Student: The target is a DUF6933 domain-containing protein from Bacillales. Its site combines helical surface with an adjoining loop, and the design is a 66-residue minibinder.

Target sequence: MFIIGATQKVLKELQIAATDDVKVSKSLNEWHLNLFKIGRYQCLILINDLTLYSVVIPGVKKKDLANIGELLTHHLAENLLAEGIDSVLIEKFLEQGNEIVFTKTHNRSVVGVIIEIVKFIQIQYPTGKDIMGVVPVDLNKFNNGLIYSPTNYGNPNKLMKEHIQVAYSQPI

Starting binder: DLEEELENIIEFRKLLIRYLKRFRKLVKKFKKGEVDPEEVREQAEFVVYFFGILGDLIEKFKKDLQ

Predicted starting complex, target first:
């Protein structure tokens, strides 16, 4: 089960009710999600609470948001595969995304990282033409190569690969 | 809008300074033997790229002065 933290504003835009009493523990199945705009285009960012692995999806349409679970798992699969993670392990991990629970934001450091990534993107790609010319996998590879203090300066891509391998690899 | 362009330069400089502080922390971990030299080289490449972005923002401002 994926647990996704979002603000009340974002939950309203998604037309999703928050689930109360969700127990959170900074695990690999816990995420935060935000929406931001560049020009007229709505963009989505999903970030992992444990690894800070992030996926930005430019130009999300209303119909895509109606099927947000499929949208998220599809883009996660593409980006994780591009990181060189075994597809069998990716599928096992993404089975947790077959059930998604949305809750209120509950991690200030993760929210702070989202804000920073969004600012980097908005400055680099200030117009709709700029952001829609981006190859999303390349943008996400760049973002996931950066370092942050909450992960003790570990790279999100390396941490995400390591945690997926530890969690879903069969014992030797 | 030149005023907005200048605000972007100022804001990006703040982000860049914050990232340089993280790079300094990574170098300290490297000196303790906790980080491989290649990780430091990779992050140095990101620092170079971010300075390049700052330069590009300033060049755009110069062009828009006409």
């Amino acid at each position: 089960m994926f647990i996704i933290g979002a603000t009340q504003k974002v939950l309203k835009e998604l037309q999703i009710a928050a689930t109360d009493d969700v127990k959170v523990s900074k695990s690999l199945n816990e995420w935060h999600l935000n929406l931001f705009k560049i020009g007229r285009y709505q963009c989505l960012i999903l970030i992992n609470d444990l690894t800070l692995y992030s996926v930005v999806i430019p130009g999300v349409k209303k119909k895509d948001l109606a099927n947000i679970g499929e949208l998220l798992t599809h883009h996660l699969a593409e980006n994780l595969l591009a990181e060189g993670i075994d597809s069998v392990l990716i599928e096992k991990f993404l089975e947790q995304g077959n059930e998604i629970v949305f809750t209120k934001t509950h991690n200030r450091s993760v929210v702070g990282v989202i804000i920073e990534i969004v600012k980097f993107i908005q400055i680099q790609y200030p117009t709709g033409k700029d952001i829609m010319g981006v190859v999303p996998v390349d943008l996400n590879k760049f973002n996931n190569g950066l370092i942050y203090s909450p992960t003790n300066y570990g790279n999100p891509n390396k941490l995400m690969k390591e945690h997926i391998q530890v969690a879903y690899s069969q014992p030797i | 809008d030149l005023e907005e362009e200048l605000e972007n330069i100022i804001e990006f400089r703040k982000l860049l300074i914050r990232y340089l502080k993280r790079f300094r922390k990574l170098v300290k971990k490297f000196k303790k033997g906790e980080v491989d030299p290649e990780e430091v080289r990779e992050q140095a490449e990101f620092v170079v790229y971010f300075f390049g972005i700052l330069g590009d923002l300033i060049e755009k401002f110069k062009k828009d002065l006409q």

How should I read the comparisons?

Tutor: All structures and outcomes here are computed, not measured. Substitutions are always in the binder, and residues numbered above 100 belong to the target. Each trial modifies the best design so far, initially the starting binder.

Student: The first trial is L26V/K29R/E42V/F46Y. Binder L26 rests on target I147, K29 grazes N152 and Y153, E42 forms a salt bridge with K158, and F46 covers F142, G145 and L146. What happens to complex formation?

Tutor: It is predicted to be about unaffected, so the starting design stays. V26 only brushes I147 and V42 loses the bridge. However, R29 hydrogen-bonds to N152, Y46 to the F142 backbone, and binder E39 engages N155 and K158. Gains and losses may cancel.

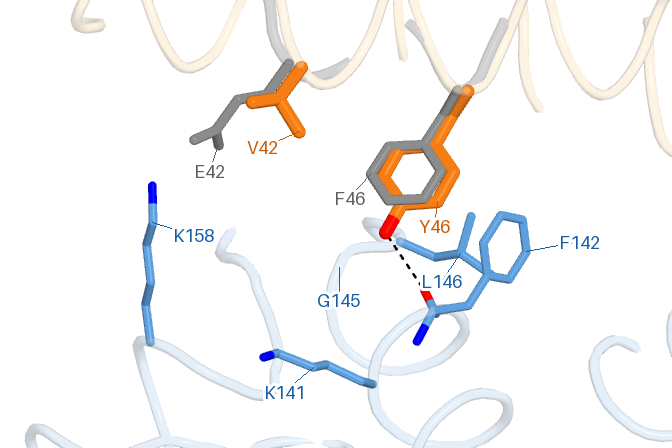
F46Y and E42V beside target K141, F142, G145, L146 and K158, with old side chains gray, new ones orange and target residues blue. Throughout, dashed lines are the polar contacts of just the one model drawn; the discussion ignores those that don't recur across predictions.

Student: Next is Y19H/F23N/F46M/F50K. Y19 lies against target L146 and I147 and hydrogen-bonds to the I147 backbone, F23 grazes I147, F46 covers F142, G145 and L146, and F50 meets F120, F142 and L146. Is this a weaker binder?

Tutor: Yes, it is predicted to be weaker. H19 keeps only L146, while the other three keep their neighbours. The lost hydrogen bond may matter, as may placing charged K50 among hydrophobic side chains.

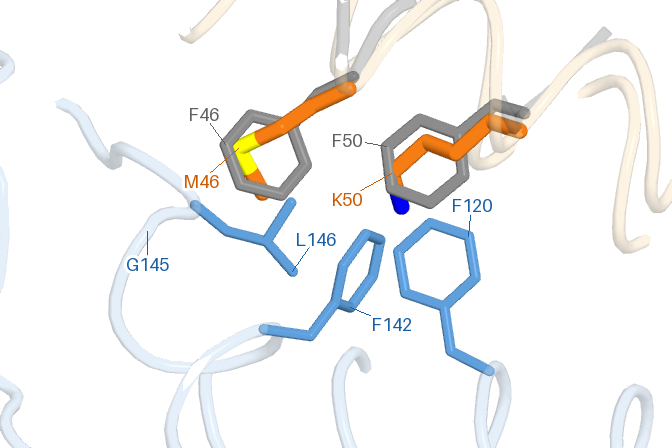
F46M and F50K beside target F120, F142, G145 and L146.

Student: In F12G/R41A, the original F12 sits against target F120 and I123, while R41 has no lasting target contact. How does this compare with the best design so far?

Tutor: It probably underperforms. G12 scarcely reaches I123, A41 stays off the target, and binder I53 loses Q124. Glycine removes a large hydrophobic surface and tends to loosen helices, making F12G the likelier cause.

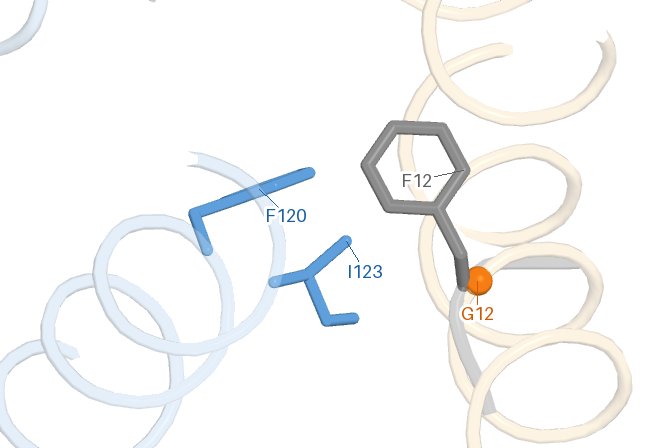
F12G beside target F120 and I123.

Student: Consider Q43H/I53V, on the second helix. Q43 hydrogen-bonds to the target G145 backbone and touches I147, and I53 rests on Q124. Is binding predicted to strengthen or weaken?

Tutor: It is predicted to weaken. H43 contacts L146 and I147 and bonds to N155, but gives up G145, while the shorter V53 hardly reaches Q124. The new contacts apparently do not repay those losses.

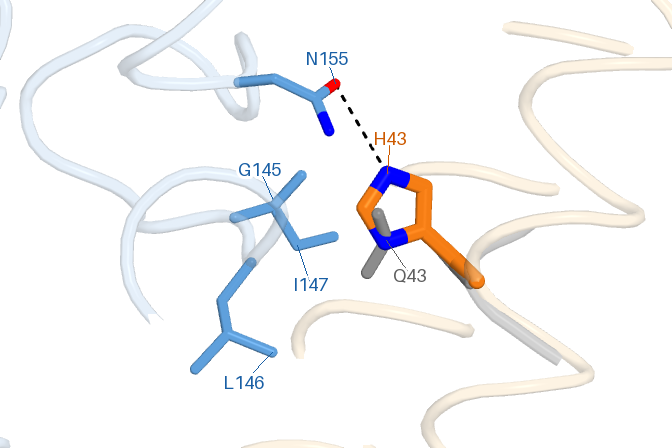
Q43H beside target G145, L146, I147 and N155.

Student: Now take F12L/L15V/R22F/L57I. F12 touches target F120 and I123, L15 touches K119 and F120, and L57 touches I123. R22 forms a salt bridge with E116, bonds to the I147 backbone and lies along I147, Y148 and Y153. What is expected for complex formation?

Tutor: It is predicted to be strongly disfavoured. The binder cannot be placed reliably, so its new contacts are unknown. Phenylalanine lacks arginine's charge and hydrogen-bond donors, a plausible cause, although the other substitutions could contribute.

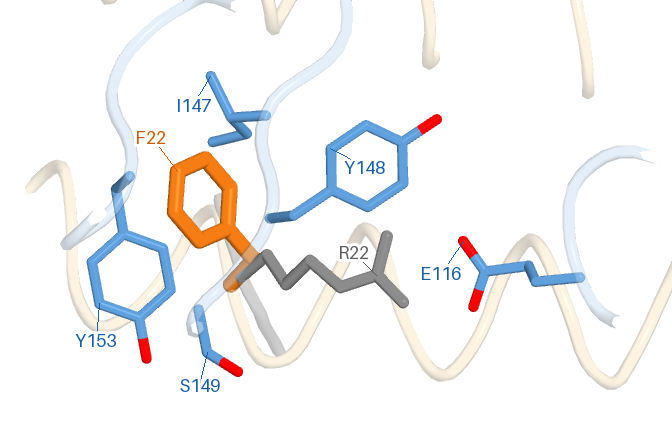
R22F, laid onto the earlier design's pose, beside target E116, I147, Y148, S149 and Y153.

Student: With E11M/L26Y, the original E11 pairs with target K119 and touches I123, and L26 rests on I147. Does this make a weaker binder?

Tutor: Not weaker, just about equivalent in the prediction. M11 keeps I123 without the salt bridge, and Y26 spans I147 and Y153. Binder K29 also settles against Y153, and E39 pairs with K158. The K119 bridge seems dispensable, or is compensated here.

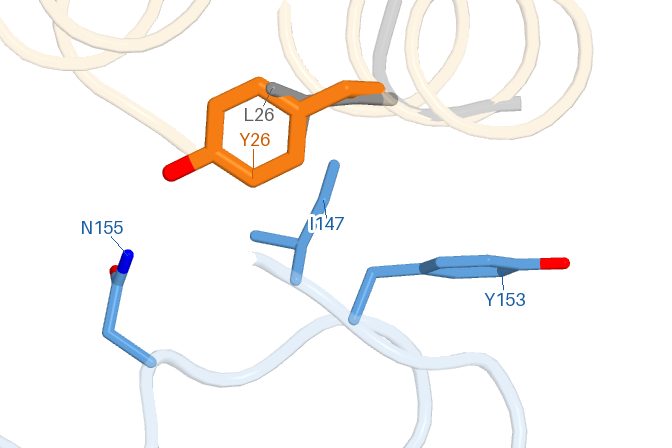
L26Y beside target I147, Y153 and N155.

Student: In R18G/R22H/E39L/F50T, both arginines start out paired with target E116, and R22 also holds the loop around I147. E39 grazes K158, and F50 meets F120, F142 and L146. How does the variant compare?

Tutor: It probably underperforms by a wide margin. G18 and T50 make no lasting contact, H22 retains only packing against I147 and Y153, and L39 skims Y153 and N155. Losing both E116 bridges and a hydrophobic anchor together likely explains it.

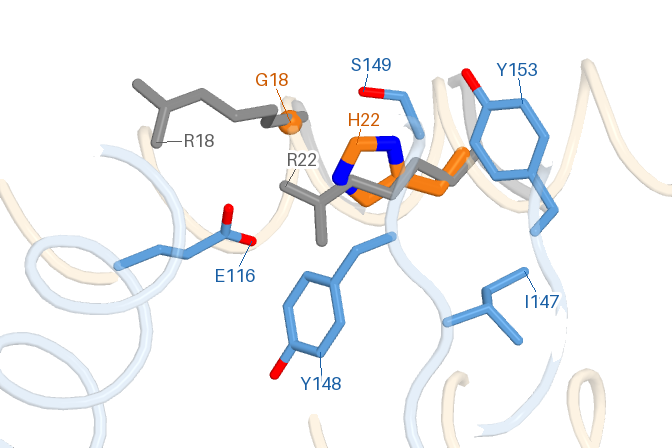
R22H and R18G beside target E116, I147, Y148, S149 and Y153.

Student: Next is R22L/K25R/K29H/F50L. R22 links target E116 to the loop, K25 leans on Y153, K29 grazes N152 and Y153, and F50 meets F120, F142 and L146. Does predicted binding strengthen or weaken?

Tutor: It is predicted to weaken greatly, and no dependable arrangement of the complex emerges. Leucine cannot reproduce the polar bonds of R22 or the flat ring of F50, but that is only an inference from chemistry.

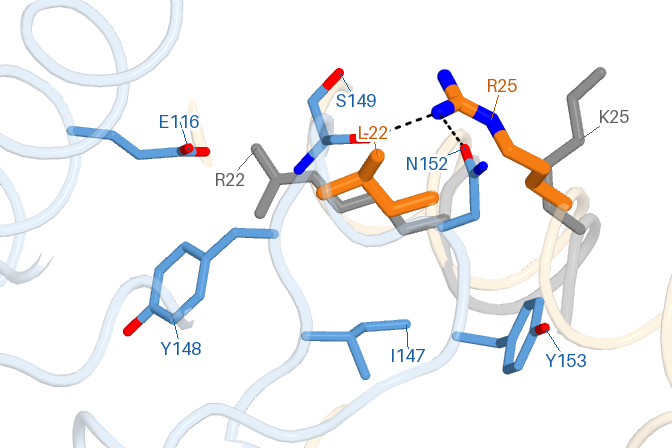
R22L and K25R beside target E116, I147, Y148, S149, N152 and Y153.

Student: For F46N/G55A, F46 covers target F142, G145 and L146, while G55 has no lasting target contact. What happens to complex formation?

Tutor: It is predicted to be favoured, and this becomes the best design so far. N46 touches only L146 and A55 stays off the target, so the contacts do not explain the gain. Alanine may steady the second helix better than glycine, but neither substitution is tested alone.

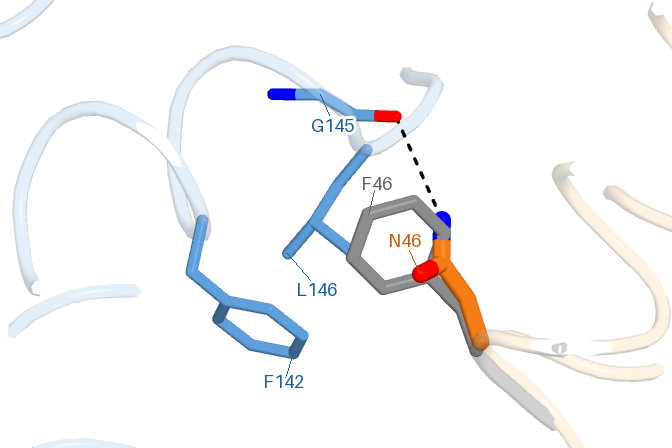
F46N beside target F142, G145 and L146.

Student: On that background comes R22L/Y49L. R22 bonds to target E116 and the I147 backbone while lying along the loop, and Y49 rests on F142. Is the binder weaker?

Tutor: Yes, it is predicted to be much weaker. L22 touches I147, S149 and Y153 but makes neither polar bond. L49 only brushes F142, and binder E11 loses I123. Packing alone seems a poor replacement for arginine, though Y49L may share the blame.

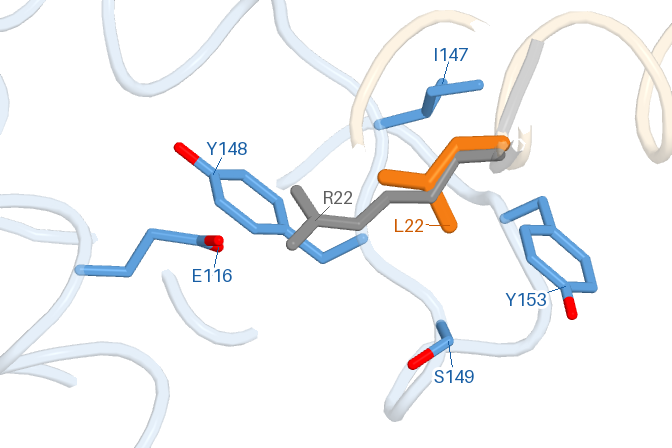
R22L beside target E116, I147, Y148, S149 and Y153.

Student: Consider L15F/Y19K/K25E/N46L. L15 touches target K119 and F120, Y19 holds L146 and I147, K25 leans on Y153, and N46 touches L146. How does it fare against the best design so far?

Tutor: It probably falls far short. F15 meets E116 and F120, K19 pairs with E116 and touches L146, E25 keeps Y153, and L46 shifts to F142. Binder positions 19 and 22 both lose their hydrogen bonds to the I147 backbone, which may outweigh the new salt bridge.

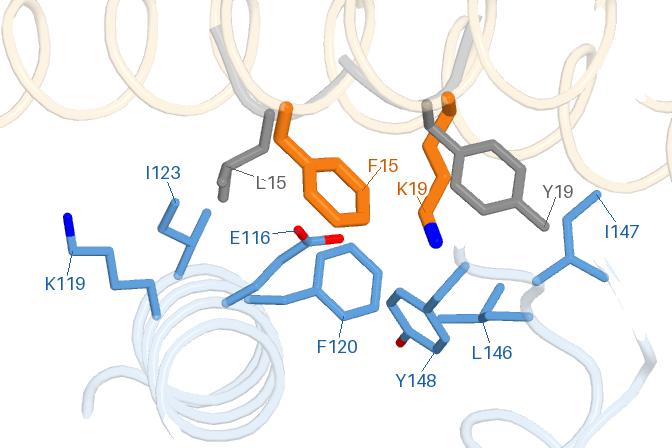
L15F and Y19K beside target E116, K119, F120, I123, L146, I147 and Y148.

Student: In F23L/L26F/Y49F/F50Q, F23 grazes target I147, L26 rests on it, Y49 touches F142, and F50 meets F120, F142 and L146. Is binding expected to strengthen or weaken?

Tutor: It is expected to weaken. The first three positions keep their contacts, but Q50 retains only F142. That points to position 50, where a polar amide probably covers the hydrophobic patch less well than a ring.

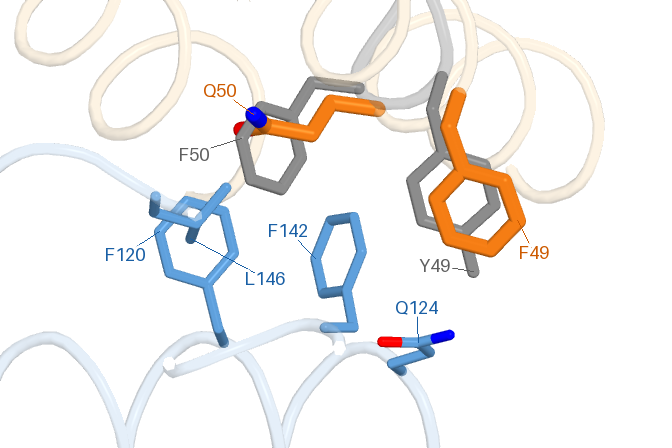
F50Q and Y49F beside target F120, Q124, F142 and L146.

Student: Now take Y19R/I53L. Y19 touches target L146 and I147 and bonds to the I147 backbone, and I53 rests on Q124. What is predicted for complex formation?

Tutor: It is predicted to be favoured, and both substitutions carry forward. R19 pairs with E116, touches L146 and Y148, and keeps the backbone bond. L53 reaches F120 as well as Q124. Elsewhere, binder N8 gains I123, E11 loses K119 and I123, and R22 loses its I147 backbone bond.

Arginine's branched, charged tip can serve E116 and the backbone together, which the earlier lysine does not do. That may help, as may the extra packing of L53.

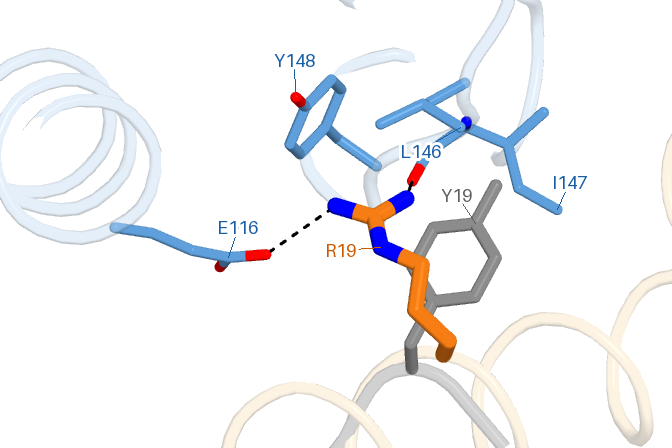
Y19R beside target E116, L146, I147 and Y148.

Student: Next is R18K/L20I/E39D/F50Y. R18 now only grazes target E116, L20 has no lasting target contact, E39 skims K158, and F50 meets F120, F142 and L146. Does this make a weaker binder?

Tutor: Not weaker; it is predicted to be stronger, and becomes the best design so far. K18 still grazes E116 and I20 stays off the target. D39 forms a salt bridge with K158, while Y50 keeps F120 and F142 but loses L146, and binder R19 loses Y148. The new bridge, with aromatic packing preserved, is a plausible reason, though no single substitution can take the credit.

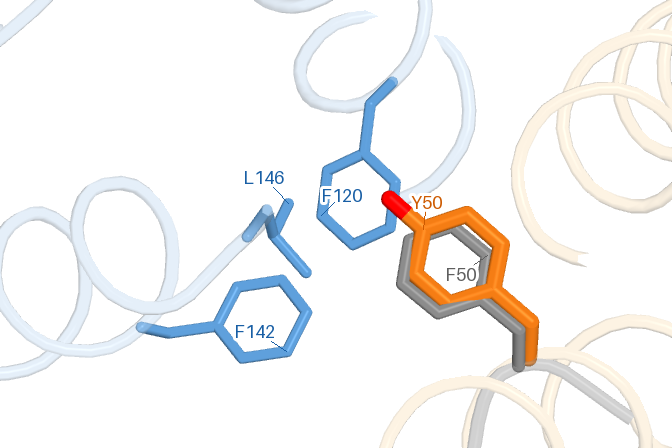
F50Y beside target F120, F142 and L146.

Student: For L15Y/K25I, L15 now sits against target E116, K119 and F120, and K25 leans on Y153. How does this compare?

Tutor: It probably underperforms by a large margin. I25 keeps Y153, but Y15 loses F120 and binder F12 loses I123, despite some gains elsewhere. Tyrosine may be too bulky here, disturbing how the first helix sits on the hydrophobic surface.

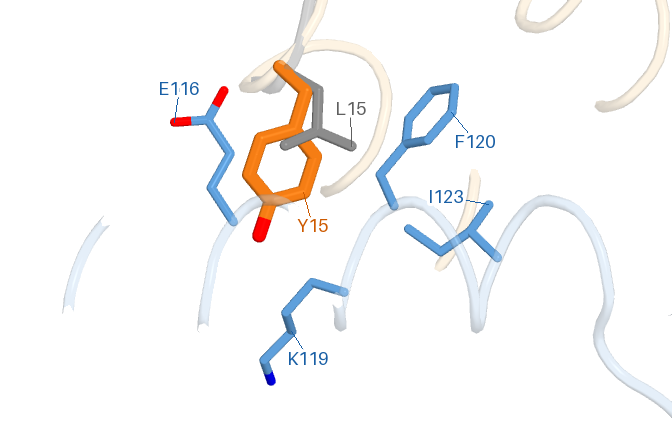
L15Y beside target E116, K119, F120 and I123.

Student: In L26K/D39R, L26 rests on target I147 and D39 pairs with K158. Does predicted binding strengthen or weaken?

Tutor: It is predicted to weaken sharply. K26 keeps I147 and bonds to the Y153 backbone, but R39 puts a positive charge close to K158. Turning attraction into repulsion likely outweighs the new hydrogen bonds, and a charge beside hydrophobic I147 may add to the cost.

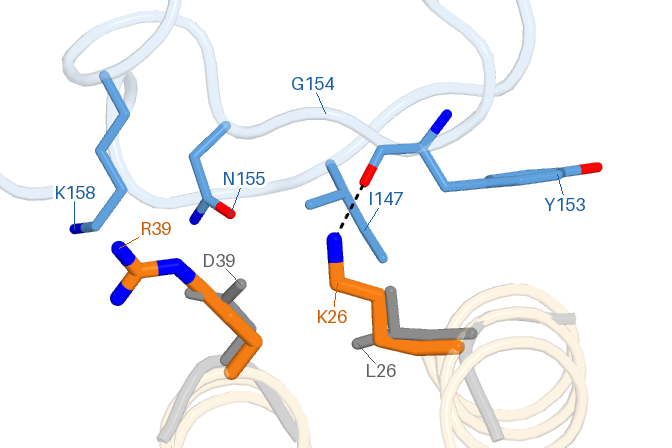
L26K and D39R beside target I147, Y153, G154, N155 and K158.

Student: Which design is best overall?

Tutor: The one carrying R18K/Y19R/L20I/E39D/F46N/F50Y/I53L/G55A. It is predicted to be far better than the start, with a confidently modelled interface.

Its sequence: DLEEELENIIEFRKLLIKRIKRFRKLVKKFKKGEVDPEDVREQAENVVYYFGLLADLIEKFKKDLQ

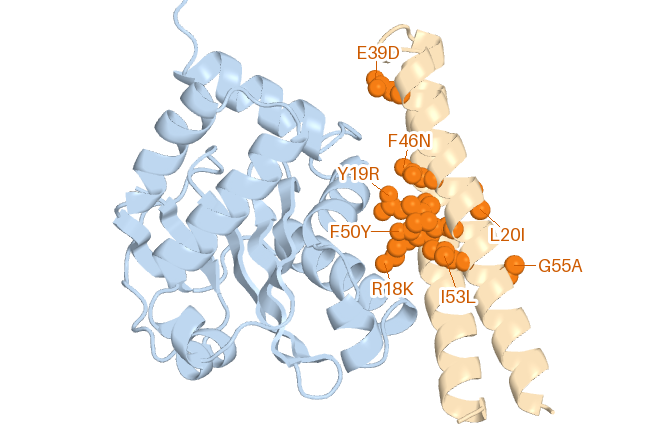
The whole final complex, with the target pale blue, the binder pale orange and side chains that differ from the start as orange spheres.

Student: So what does this target want from a binder?

Tutor: The predictions favour a hydrophobic centre with matched charges around it, although substitutions come in groups, so each preference is an inference. Binder F12, L15, Y49, Y50, L53 and L57 cover target F120, I123, Q124 and F142. Position 12 appears to need bulk, 15 a leucine, and 50 an aromatic ring.

Around that centre, the predictions favour arginines at 19 and 22 for target E116, an acidic residue at 39 for K158, and hydrogen bonds to the target backbone, from R19 to I147 and from Q43 and N46 to G145. Position 26 seems to accept several uncharged side chains against I147, and 11 and 42 look tolerant.

They argue against replacing R22, resizing L15, putting glycine at 12, removing the ring at 50, giving up the backbone bond to I147 altogether, or placing a positive charge opposite target K158.